# Editing an antibody against a DUF115 domain-containing protein

The target was a DUF115 domain-containing protein: MAQALVEEYRFGRIVIEGKAYERDVIVTPSGVLSPWWRKEGHLLTLEDLEEAAEAQVDCVVIGTGYSGMMEVLDDVVERFRKKGVKVYIADTRKAVEIYNQLVQKGAKVLAAFHLTC

The starting antibody Fv, numbered sequentially along its heavy (H:) and light (L:) chains, was: VH: QVQLVQSGAEVKKPGASVKVSCKASGYTFTRRLLNWMRQAPGQGLEWMGWINPSDGDTKYADKFQGRVTFTLDTSISTAYMELSRLRSDDTAVYYCARPHHIAQLFAYWGQGTLVTVSS VL: DVVMTQSPLSLPVTLGQPASISCRSSQSLVDSNGNTSLHWYLQKPGQSPQLLIYKASNRASGVPDRFSGSGSGTDFTLKISRVEAEDVGVYYCMQNLQTPYTFGQGTKLEIK

Folding the sequences together gives this model.
């Protein structure tokens, strides 16, 4: 399985498959969606994932920002748990490491990365 | 700047073991899996497996299961491949490699280590 | 295991002429997400393999645009539009869809 790795992450910037993104991203086995906007910038709801919530994945990884300031509503976690999909939530520095570890071991991963606070 | 530097060539007799080292530099050692490949003289490439430096987990190709062991010394950013009960058809150049952009897509390779098995 | 079959195994080419290498897999290399797990490497004489093309058609960084990859499913092609002296070596297709990851037998390109 040839899912892309995160090559670099720093405050406000992430590099995936040789491309730099300076807006928030959703990463799926099929590609990168950017810019990714939420109705409320500090809050992730299930609606904010749109069609990406339907991706066929083994895991979801949520990066809550460089300083971990994005809150993740329970409906996000519950939607995936009901499908048997494991959910990882961490600040984005750690979430990128979790994402790369899962992908390198062969998992199909949906990731949502908030790049700033 | 990513470099993978391997130990030197070895000559072994059938039945012996060999241990090849791969020293990594230019990146955080624990962030990428290391893969091992080999290439017999005049032959194609063959994947042997991988090791995860972050937790020591391994995957071995079935052909080598029971004869190959991957280990680490993370204090010196080095991985090892040990192949036991050597046969003459284990004569090959052995490579370590890691991905760059895409998981398990080998973009950085060591220089190779020739292992010759002869009686 | 996924068997990768290359043709030709030996490819003598005149400088400046095109070259074409075929790779066939024993099963489809397209995953459930539409990604193609077929890649091309070049091993120049005395060197380690280097990545040329990934995901069937994407050139790796620093690879000249005279190299192109195409194909889908089980049939893939690497083309060199005008062969140069530096293109000499052995070309391998490789699949990483499933373990064990497997390579083709190699195609030795030579200048005649």
């Amino acid at each position: 399985m040839a899912q892309a790795l995160v090559e670099e992450y720093r405050f406000g910037r992430i590099v995936i498959e040789g491309k730099a993104y300076e807006r928030d991203v959703i990463v799926t086995p099929s590609g990168v969606l950017s810019p990714w906007w939420r109705k409320e910038g500090h809050l992730l709801t299930l609606e904010d994932l749109e069609e990406a919530a339907e991706a066929q994945v083994d895991c979801v990884v949520i990066g809550t920002g460089y300083s971990g300031m994005m809150e993740v509503l329970d409906d996000v976690v519950e939607r995936f748990r009901k499908k048997g999909v494991k959910v990882y939530i961490a600040d984005t520095r750690k979430a990128v490491e979790i994402y790369n570890q899962l992908v390198q071991k062969g998992a199909k991963v949906l990731a949502a990365f908030h790049l700033t606070c | 700047q990513v470099q993978l530097v391997q130990s030197g060539a070895e000559v072994k007799k059938p039945g012996a073991s060999v241990k090849v080292s791969c020293k990594a530099s230019g990146y955080t050692f624990t962030r990428r899996l290391l893969n091992w490949m080999r290439q017999a003289p005049g032959q194609g490439l063959e994947w042997m497996g991988w090791i995860n430096p972050s937790d020591g987990d391994t995957k071995y190709a079935d052909k080598f299961q029971g004869r190959v062991t991957f280990t680490l010394d993370t204090s010196i950013s080095t991985a090892y491949m040990e192949l036991s009960r050597l046969r003459s058809d284990d004569t090959a150049v052995y490579y370590c490699a890691r991905p760059h952009h895409i998981a398990q897509l080998f973009a950085y390779w060591g220089q190779g280590t020739l292992v010759t098995v002869s009686s | 295991d996924v068997v990768m079959t290359q043709s030709p195994l030996s490819l003598p080419v005149t400088l400046g002429q095109p070259a074409s290498i075929s790779c066939r897999s024993s099963q489809s290399l397209v995953d459930s997400n539409g990604n193609t797990s077929l890649h091309w490497y070049l091993q120049k004489p005395g060197q380690s393999p280097q990545l040329l093309i990934y995901k069937a058609s994407n050139r790796a960084s620093g690879v000249p645009d005279r190299f192109s990859g195409s194909g889908s499913g089980t049939d893939f092609t690497l083309k060199i539009s005008r062969v140069e002296a530096e293109d000499v070596g052995v070309y391998y297709c490789m699949q990483n869809l499933q373990t064990p990851y497997t390579f083709g037998q190699g195609t030795k390109l030579e200048i005649k």

Every structure here was predicted, and every binding outcome was computed from those models rather than measured.

## CDR-L3 and CDR-H1

When L:p.Asn96Leu was modeled, the complex was severely destabilized relative to the starting design, the initial reference. L:Asn96, in CDR-L3, had shared a backbone-to-backbone hydrogen bond with target Met1, but this candidate had no reliable pose. Leucine offers the same backbone groups, so the asparagine side chain may have helped position the loop.

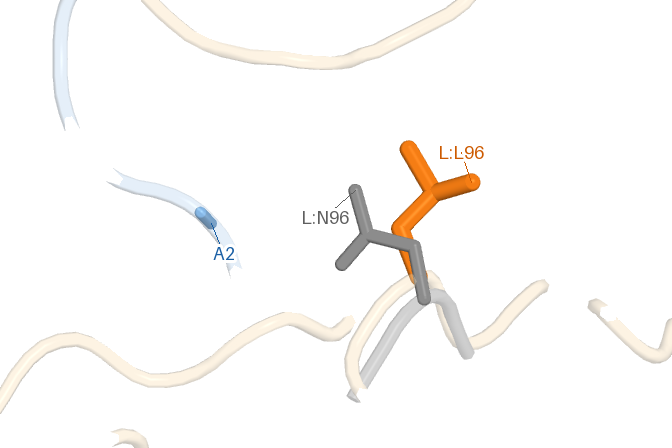
L:p.Asn96Leu overlaid on the reference pose near target Ala2, with the old side chain gray, the new one orange and target residues blue. Here and below, any dashes link polar atoms that lie close in one sampled model; the text goes by what most predictions agree on, which may be fewer bonds.

The candidate combining H:p.Arg32Tyr and H:p.Leu33Ser was expected to bind far more weakly than the reference. In CDR-H1, H:Arg32 had rested against target Leu5, while H:Leu33 had met target Gln104 through packing and a backbone hydrogen bond. No convincing complex remained. Shrinking leucine to a polar serine could have removed useful packing, though the pairing left the blame uncertain.

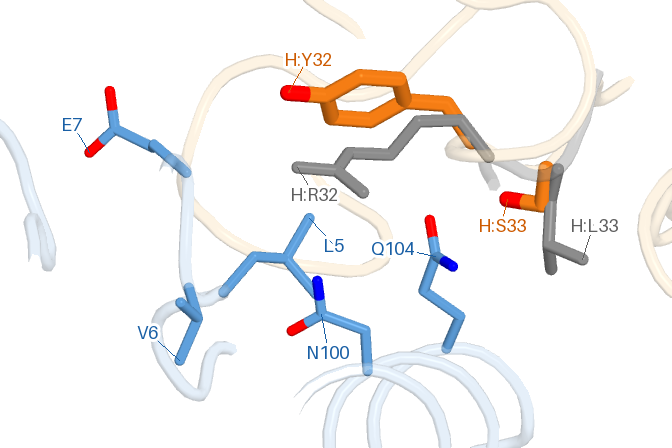
H:p.Arg32Tyr and H:p.Leu33Ser beside target Leu5, Val6, Glu7, Asn100 and Gln104.

The binder bearing H:p.Leu33Asn and L:p.Leu97Met was predicted to stick much worse than the reference. L:Leu97 had made its own backbone hydrogen bond with target Met1, but this antibody could not be placed with confidence. Two polar replacements of H:Leu33 had now fared badly, suggesting a need for hydrophobic packing there, although neither was tested alone.

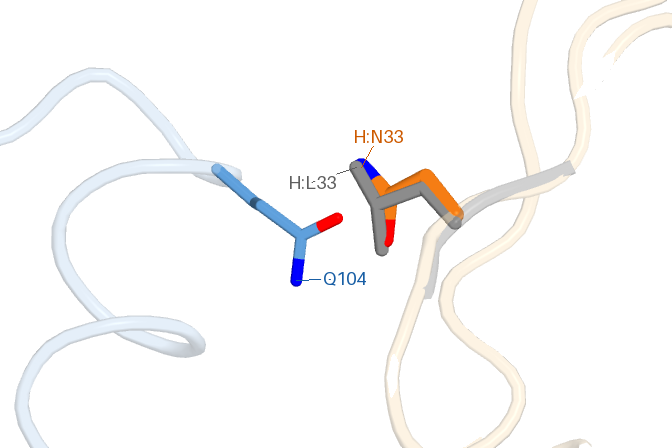
H:p.Leu33Asn overlaid on the reference pose beside target Gln104.

## CDR-H3 and the light-chain contacts

Compared with the reference, the binder carrying H:p.Ala103Met and L:p.Ser37Asn showed a large loss of predicted affinity. H:Ala103, in CDR-H3, had nestled among target Leu5, Val103 and Gln104, its backbone bonded to that of target Gln3. L:Ser37, in CDR-L1, had only grazed target Met1 and Ala2. The pose became uncertain, perhaps because methionine overfilled a space suited to a methyl group.

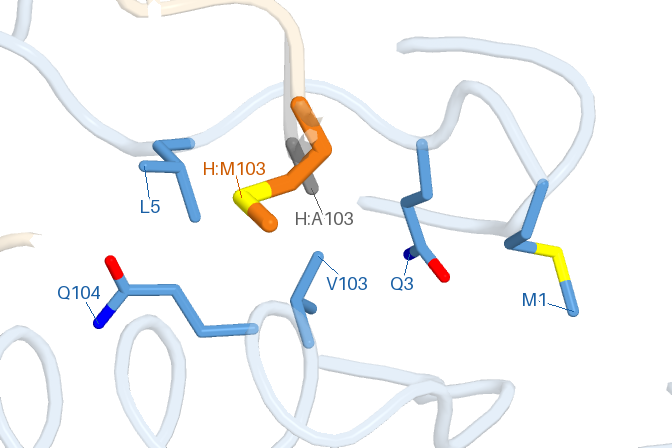
H:p.Ala103Met among target Met1, Gln3, Leu5, Val103 and Gln104.

In a word, the prediction for H:p.Gln104Thr was "better." H:Gln104 had only brushed the target's own Gln104, whereas threonine packed against it and hydrogen-bonded to the backbone of target Met1. Its short side chain apparently put a hydroxyl in a useful place. That seemed to outweigh two losses at target Lys105: packing from H:Asn52 and a salt bridge from H:Asp55. This candidate became the reference.

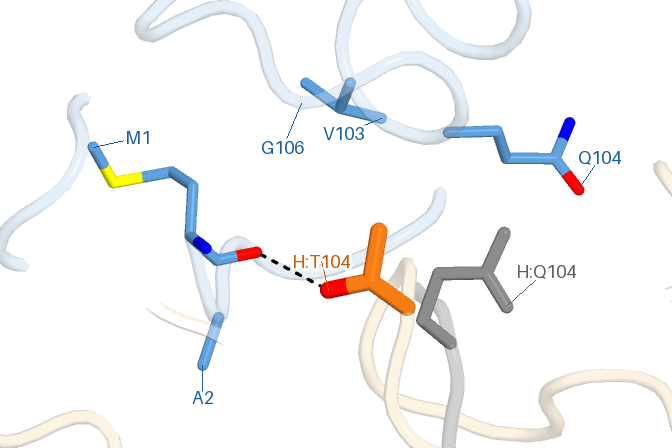
H:p.Gln104Thr beside target Met1, Ala2, Val103, Gln104 and Gly106.

The computed outcome of H:p.Ile102Trp was a steep loss of binding. H:Ile102 had lain against target Ala2 and Glu17, and tryptophan left no dependable pose. Its broad, rigid ring was probably too bulky for this part of CDR-H3.

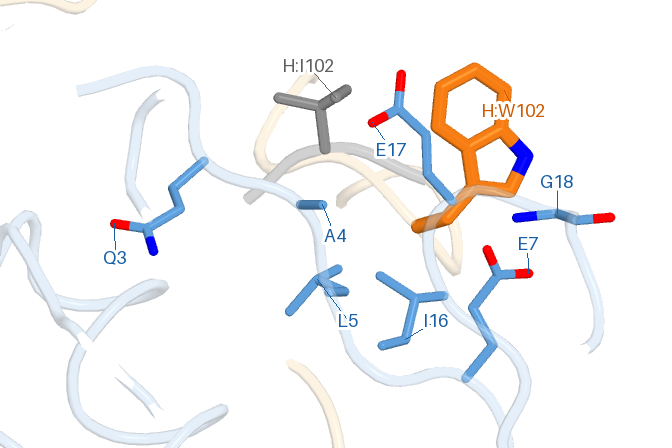
H:p.Ile102Trp overlaid on the reference pose near target Gln3, Ala4, Leu5 and Glu17.

Modeling H:p.Thr104Ile strongly destabilized the complex, leaving the antibody's placement unresolved. Isoleucine branches like threonine but is larger and lacks the hydroxyl. A purely hydrophobic group may have been a poor neighbor for the target Met1 backbone, where threonine had found its hydrogen bond.

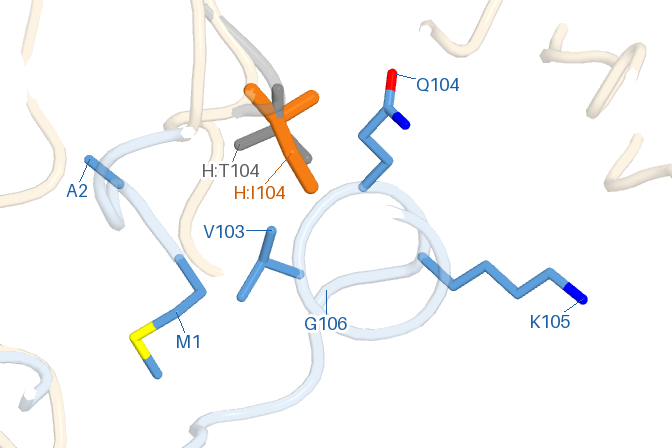
H:p.Thr104Ile overlaid on the reference pose near target Met1, Ala2, Val103 and Gln104.

The H:p.His100Arg candidate was expected to bind more strongly than the reference, and replaced it. Both histidine and arginine made only glancing contact with target Leu5 and Glu7, so the contacts did not explain the gain. Longer-range attraction between arginine and the glutamate was one possibility.

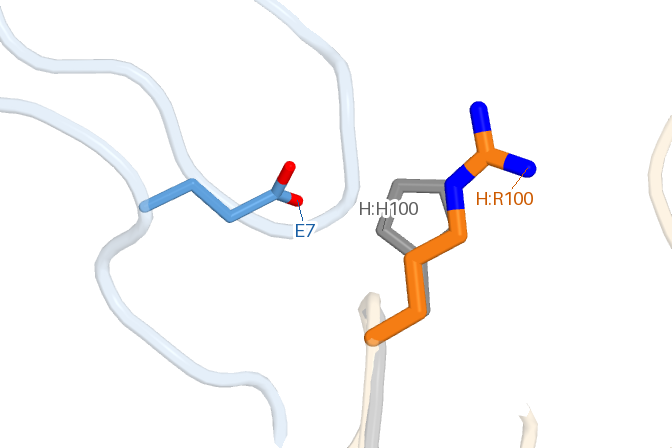
H:p.His100Arg beside target Glu7.

The binder bearing H:p.Thr104Arg and L:p.Leu97Ile was predicted to hold the target less well than the reference. Arginine kept the hydrogen bond to target Met1 and the packing on target Gln104, and also reached target Ala2. Either residue at L:97 scarcely met target Met1. Elsewhere, L:Asn33 lost hydrogen bonds to target Ser30 and Gln56, and L:Lys55 lost its packing against target Ala2. Accommodating the long arginine may have shifted the light chain, though either edit could have contributed.

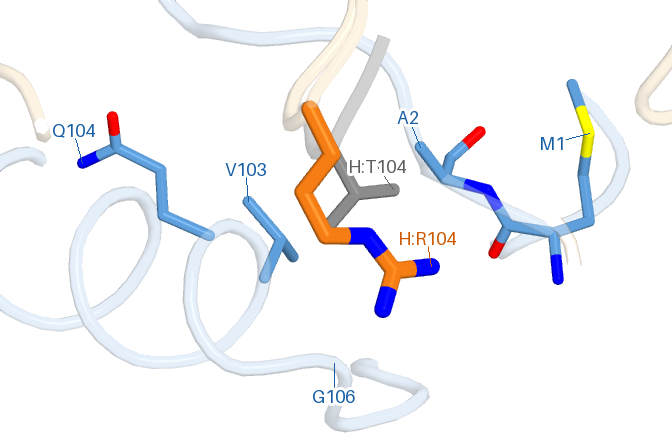
H:p.Thr104Arg beside target Met1, Ala2, Val103, Gln104 and Gly106.

Against the reference, the binder carrying H:p.Thr104Met and L:p.Asn33Gly showed a sharp drop in computed affinity and had no trustworthy pose. In CDR-L1, L:Asn33 had leaned on target Pro29 and Gln56 while hydrogen-bonding to target Ser30 and Gln56. Glycine removed that side chain and probably loosened the loop, while methionine removed the hydroxyl at H:104. Either might have been costly.

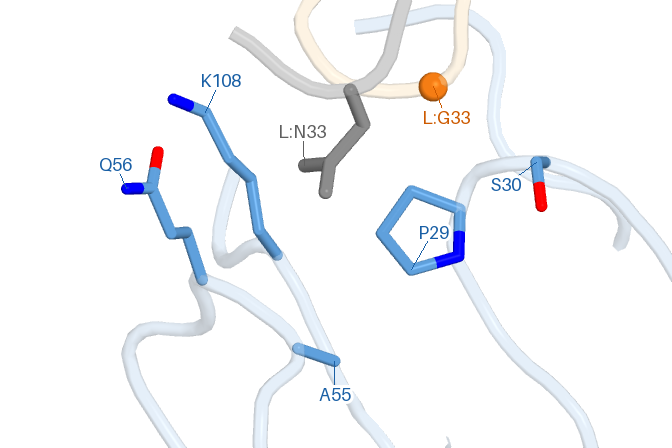
L:p.Asn33Gly beside target Pro29, Ser30, Ala55, Gln56 and Lys108.

Summed up briefly, H:p.Ala103Met on its own was predicted to be far worse. The alanine's close fit among target Leu5, Val103 and Gln104 gave way to an ill-defined complex. Methionine was therefore damaging without any light-chain edit, consistent with crowding.

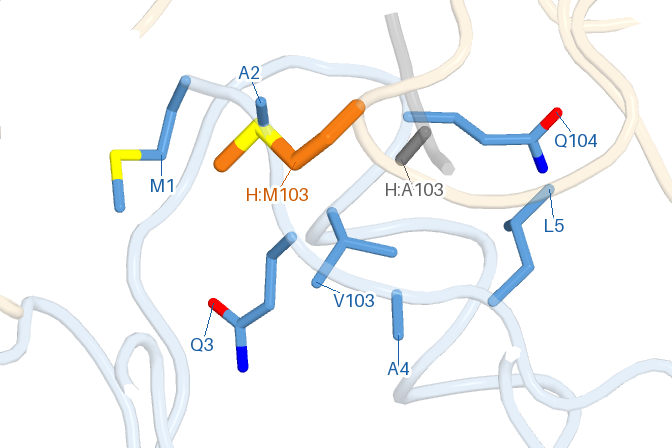
H:p.Ala103Met overlaid on the reference pose among target Gln3, Leu5, Val103 and Gln104.

The modeled outcome of H:p.Ala103Phe was a major loss of binding, with no credible pose. A flexible chain and an aromatic ring had both fared badly despite being hydrophobic. Size was the likely obstacle, since extra bulk could push the loop too far away to pair with the backbone of target Gln3.

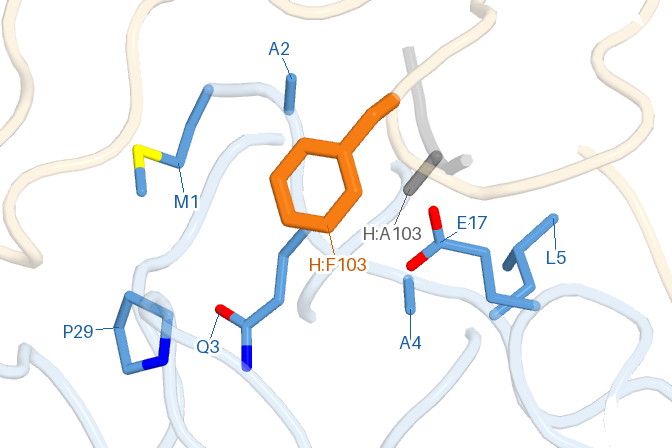
H:p.Ala103Phe overlaid on the reference pose near target Ala2, Gln3, Leu5, Glu17 and Pro29.

## Across the heavy-chain loops

When H:p.Arg32Tyr and H:p.Leu34Ile were modeled together, the complex was stabilized, and both edits entered the reference. Tyrosine kept the packing on target Leu5 but gave up a hydrogen bond that arginine by then made to the backbone of target Val6. Neither residue at H:34 touched the target consistently. An aromatic ring may have suited the target leucine, or isoleucine may have supported CDR-H1 from within. Tyrosine's acceptance here also pointed to H:p.Leu33Ser as the likelier problem in the earlier pair.

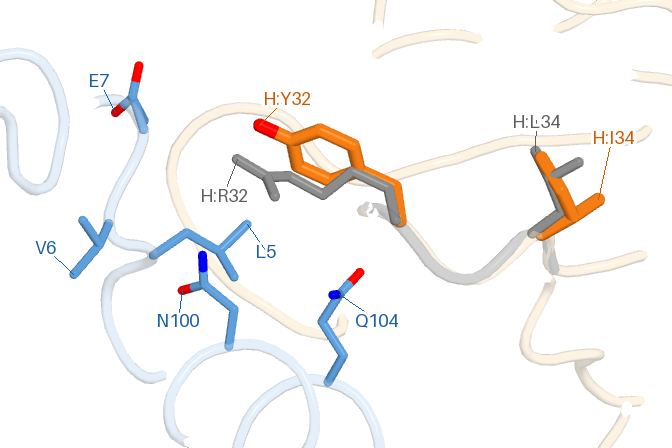
H:p.Arg32Tyr and H:p.Leu34Ile with target Leu5, Val6, Glu7, Asn100 and Gln104.

The candidate with H:p.His101Val and H:p.Ala103Met was expected to bind much more weakly than the reference, and it found no clear position on the target. H:His101 had paired backbones with target Leu5, hydrogen-bonded to target Glu7 and packed against target Glu7 and Glu17. Valine's side chain could offer those acids no polar partner, but its cost was unknown because the methionine edit had been so damaging alone.

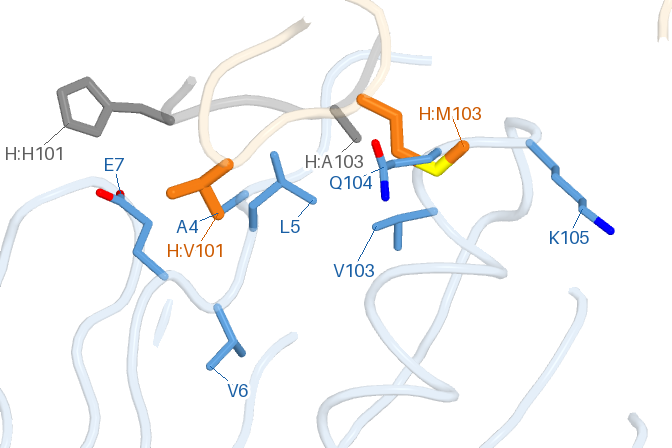
H:p.His101Val and H:p.Ala103Met overlaid on the reference pose near target Leu5, Glu7, Val103 and Gln104.

The binder bearing H:p.Asn52Ala and H:p.Ile102Asn was predicted to stick better than the reference, and both edits were kept. In CDR-H2, H:52 only skimmed target Gln101 and Lys105 before and after. H:Asn102 preserved the packing on target Ala2 and Glu17 and added hydrogen bonds to the former's backbone and to the glutamate. A compact amide plausibly suited this polar spot, although neither edit was isolated.

Elsewhere, H:Arg31 gained a salt bridge to target Glu97 and a backbone hydrogen bond to target Gln101, and H:Asp55 regained its salt bridge to target Lys105. In exchange, H:Thr104 stopped packing on target Gln104, and L:Asn33 lost its bond to target Ser30.

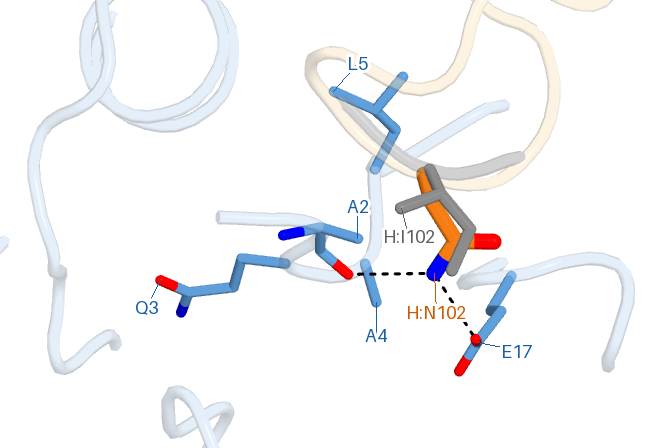
H:p.Ile102Asn beside target Ala2, Gln3, Ala4, Leu5 and Glu17.

## The whole interface

That candidate was the best overall, with a confidently modeled interface and far better predicted binding than the start. It carried H:p.Arg32Tyr, H:p.Leu34Ile, H:p.Asn52Ala, H:p.His100Arg, H:p.Ile102Asn and H:p.Gln104Thr, with the light chain unchanged.

Its sequence was: VH: QVQLVQSGAEVKKPGASVKVSCKASGYTFTRYLINWMRQAPGQGLEWMGWIAPSDGDTKYADKFQGRVTFTLDTSISTAYMELSRLRSDDTAVYYCARPRHNATLFAYWGQGTLVTVSS VL: DVVMTQSPLSLPVTLGQPASISCRSSQSLVDSNGNTSLHWYLQKPGQSPQLLIYKASNRASGVPDRFSGSGSGTDFTLKISRVEAEDVGVYYCMQNLQTPYTFGQGTKLEIK

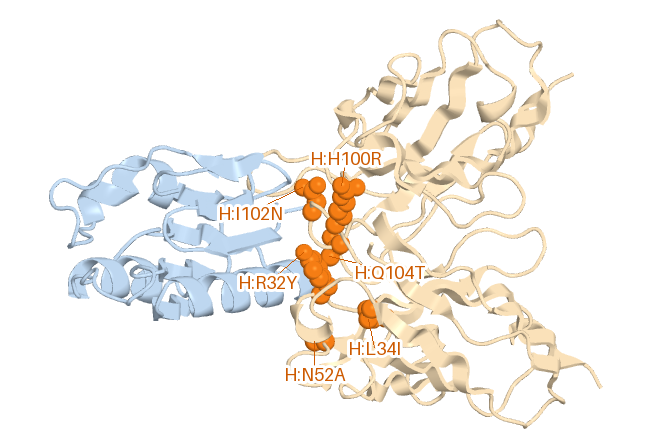
The whole final complex, with the target pale blue, the binder pale orange and side chains that differ from the start as orange spheres.

The predictions favored a CDR-H3 fitted closely along the target's N-terminal residues: histidine at H:101 for target Leu5 and Glu7, a compact amide at H:102 for target Ala2 and Glu17, tiny alanine at H:103, and threonine's hydroxyl at H:104 for target Met1. They also preferred arginine to histidine at H:100.

Around that core, the favored model placed H:Arg31 against target Glu97, H:Tyr32 on target Leu5 and hydrophobic H:Leu33 on target Gln104, with H:Trp50 and the acidic H:Asp55 and H:Asp57 surrounding target Lys105. L:Asn33 held target Pro29 and Gln56, and L:Asn96 held target Met1.

Single edits argued against bulk at H:102 or H:103 and against hydrophobic replacements at H:104 or L:96. Less directly, the predictions for paired edits discouraged polar residues at H:33 and glycine at L:33.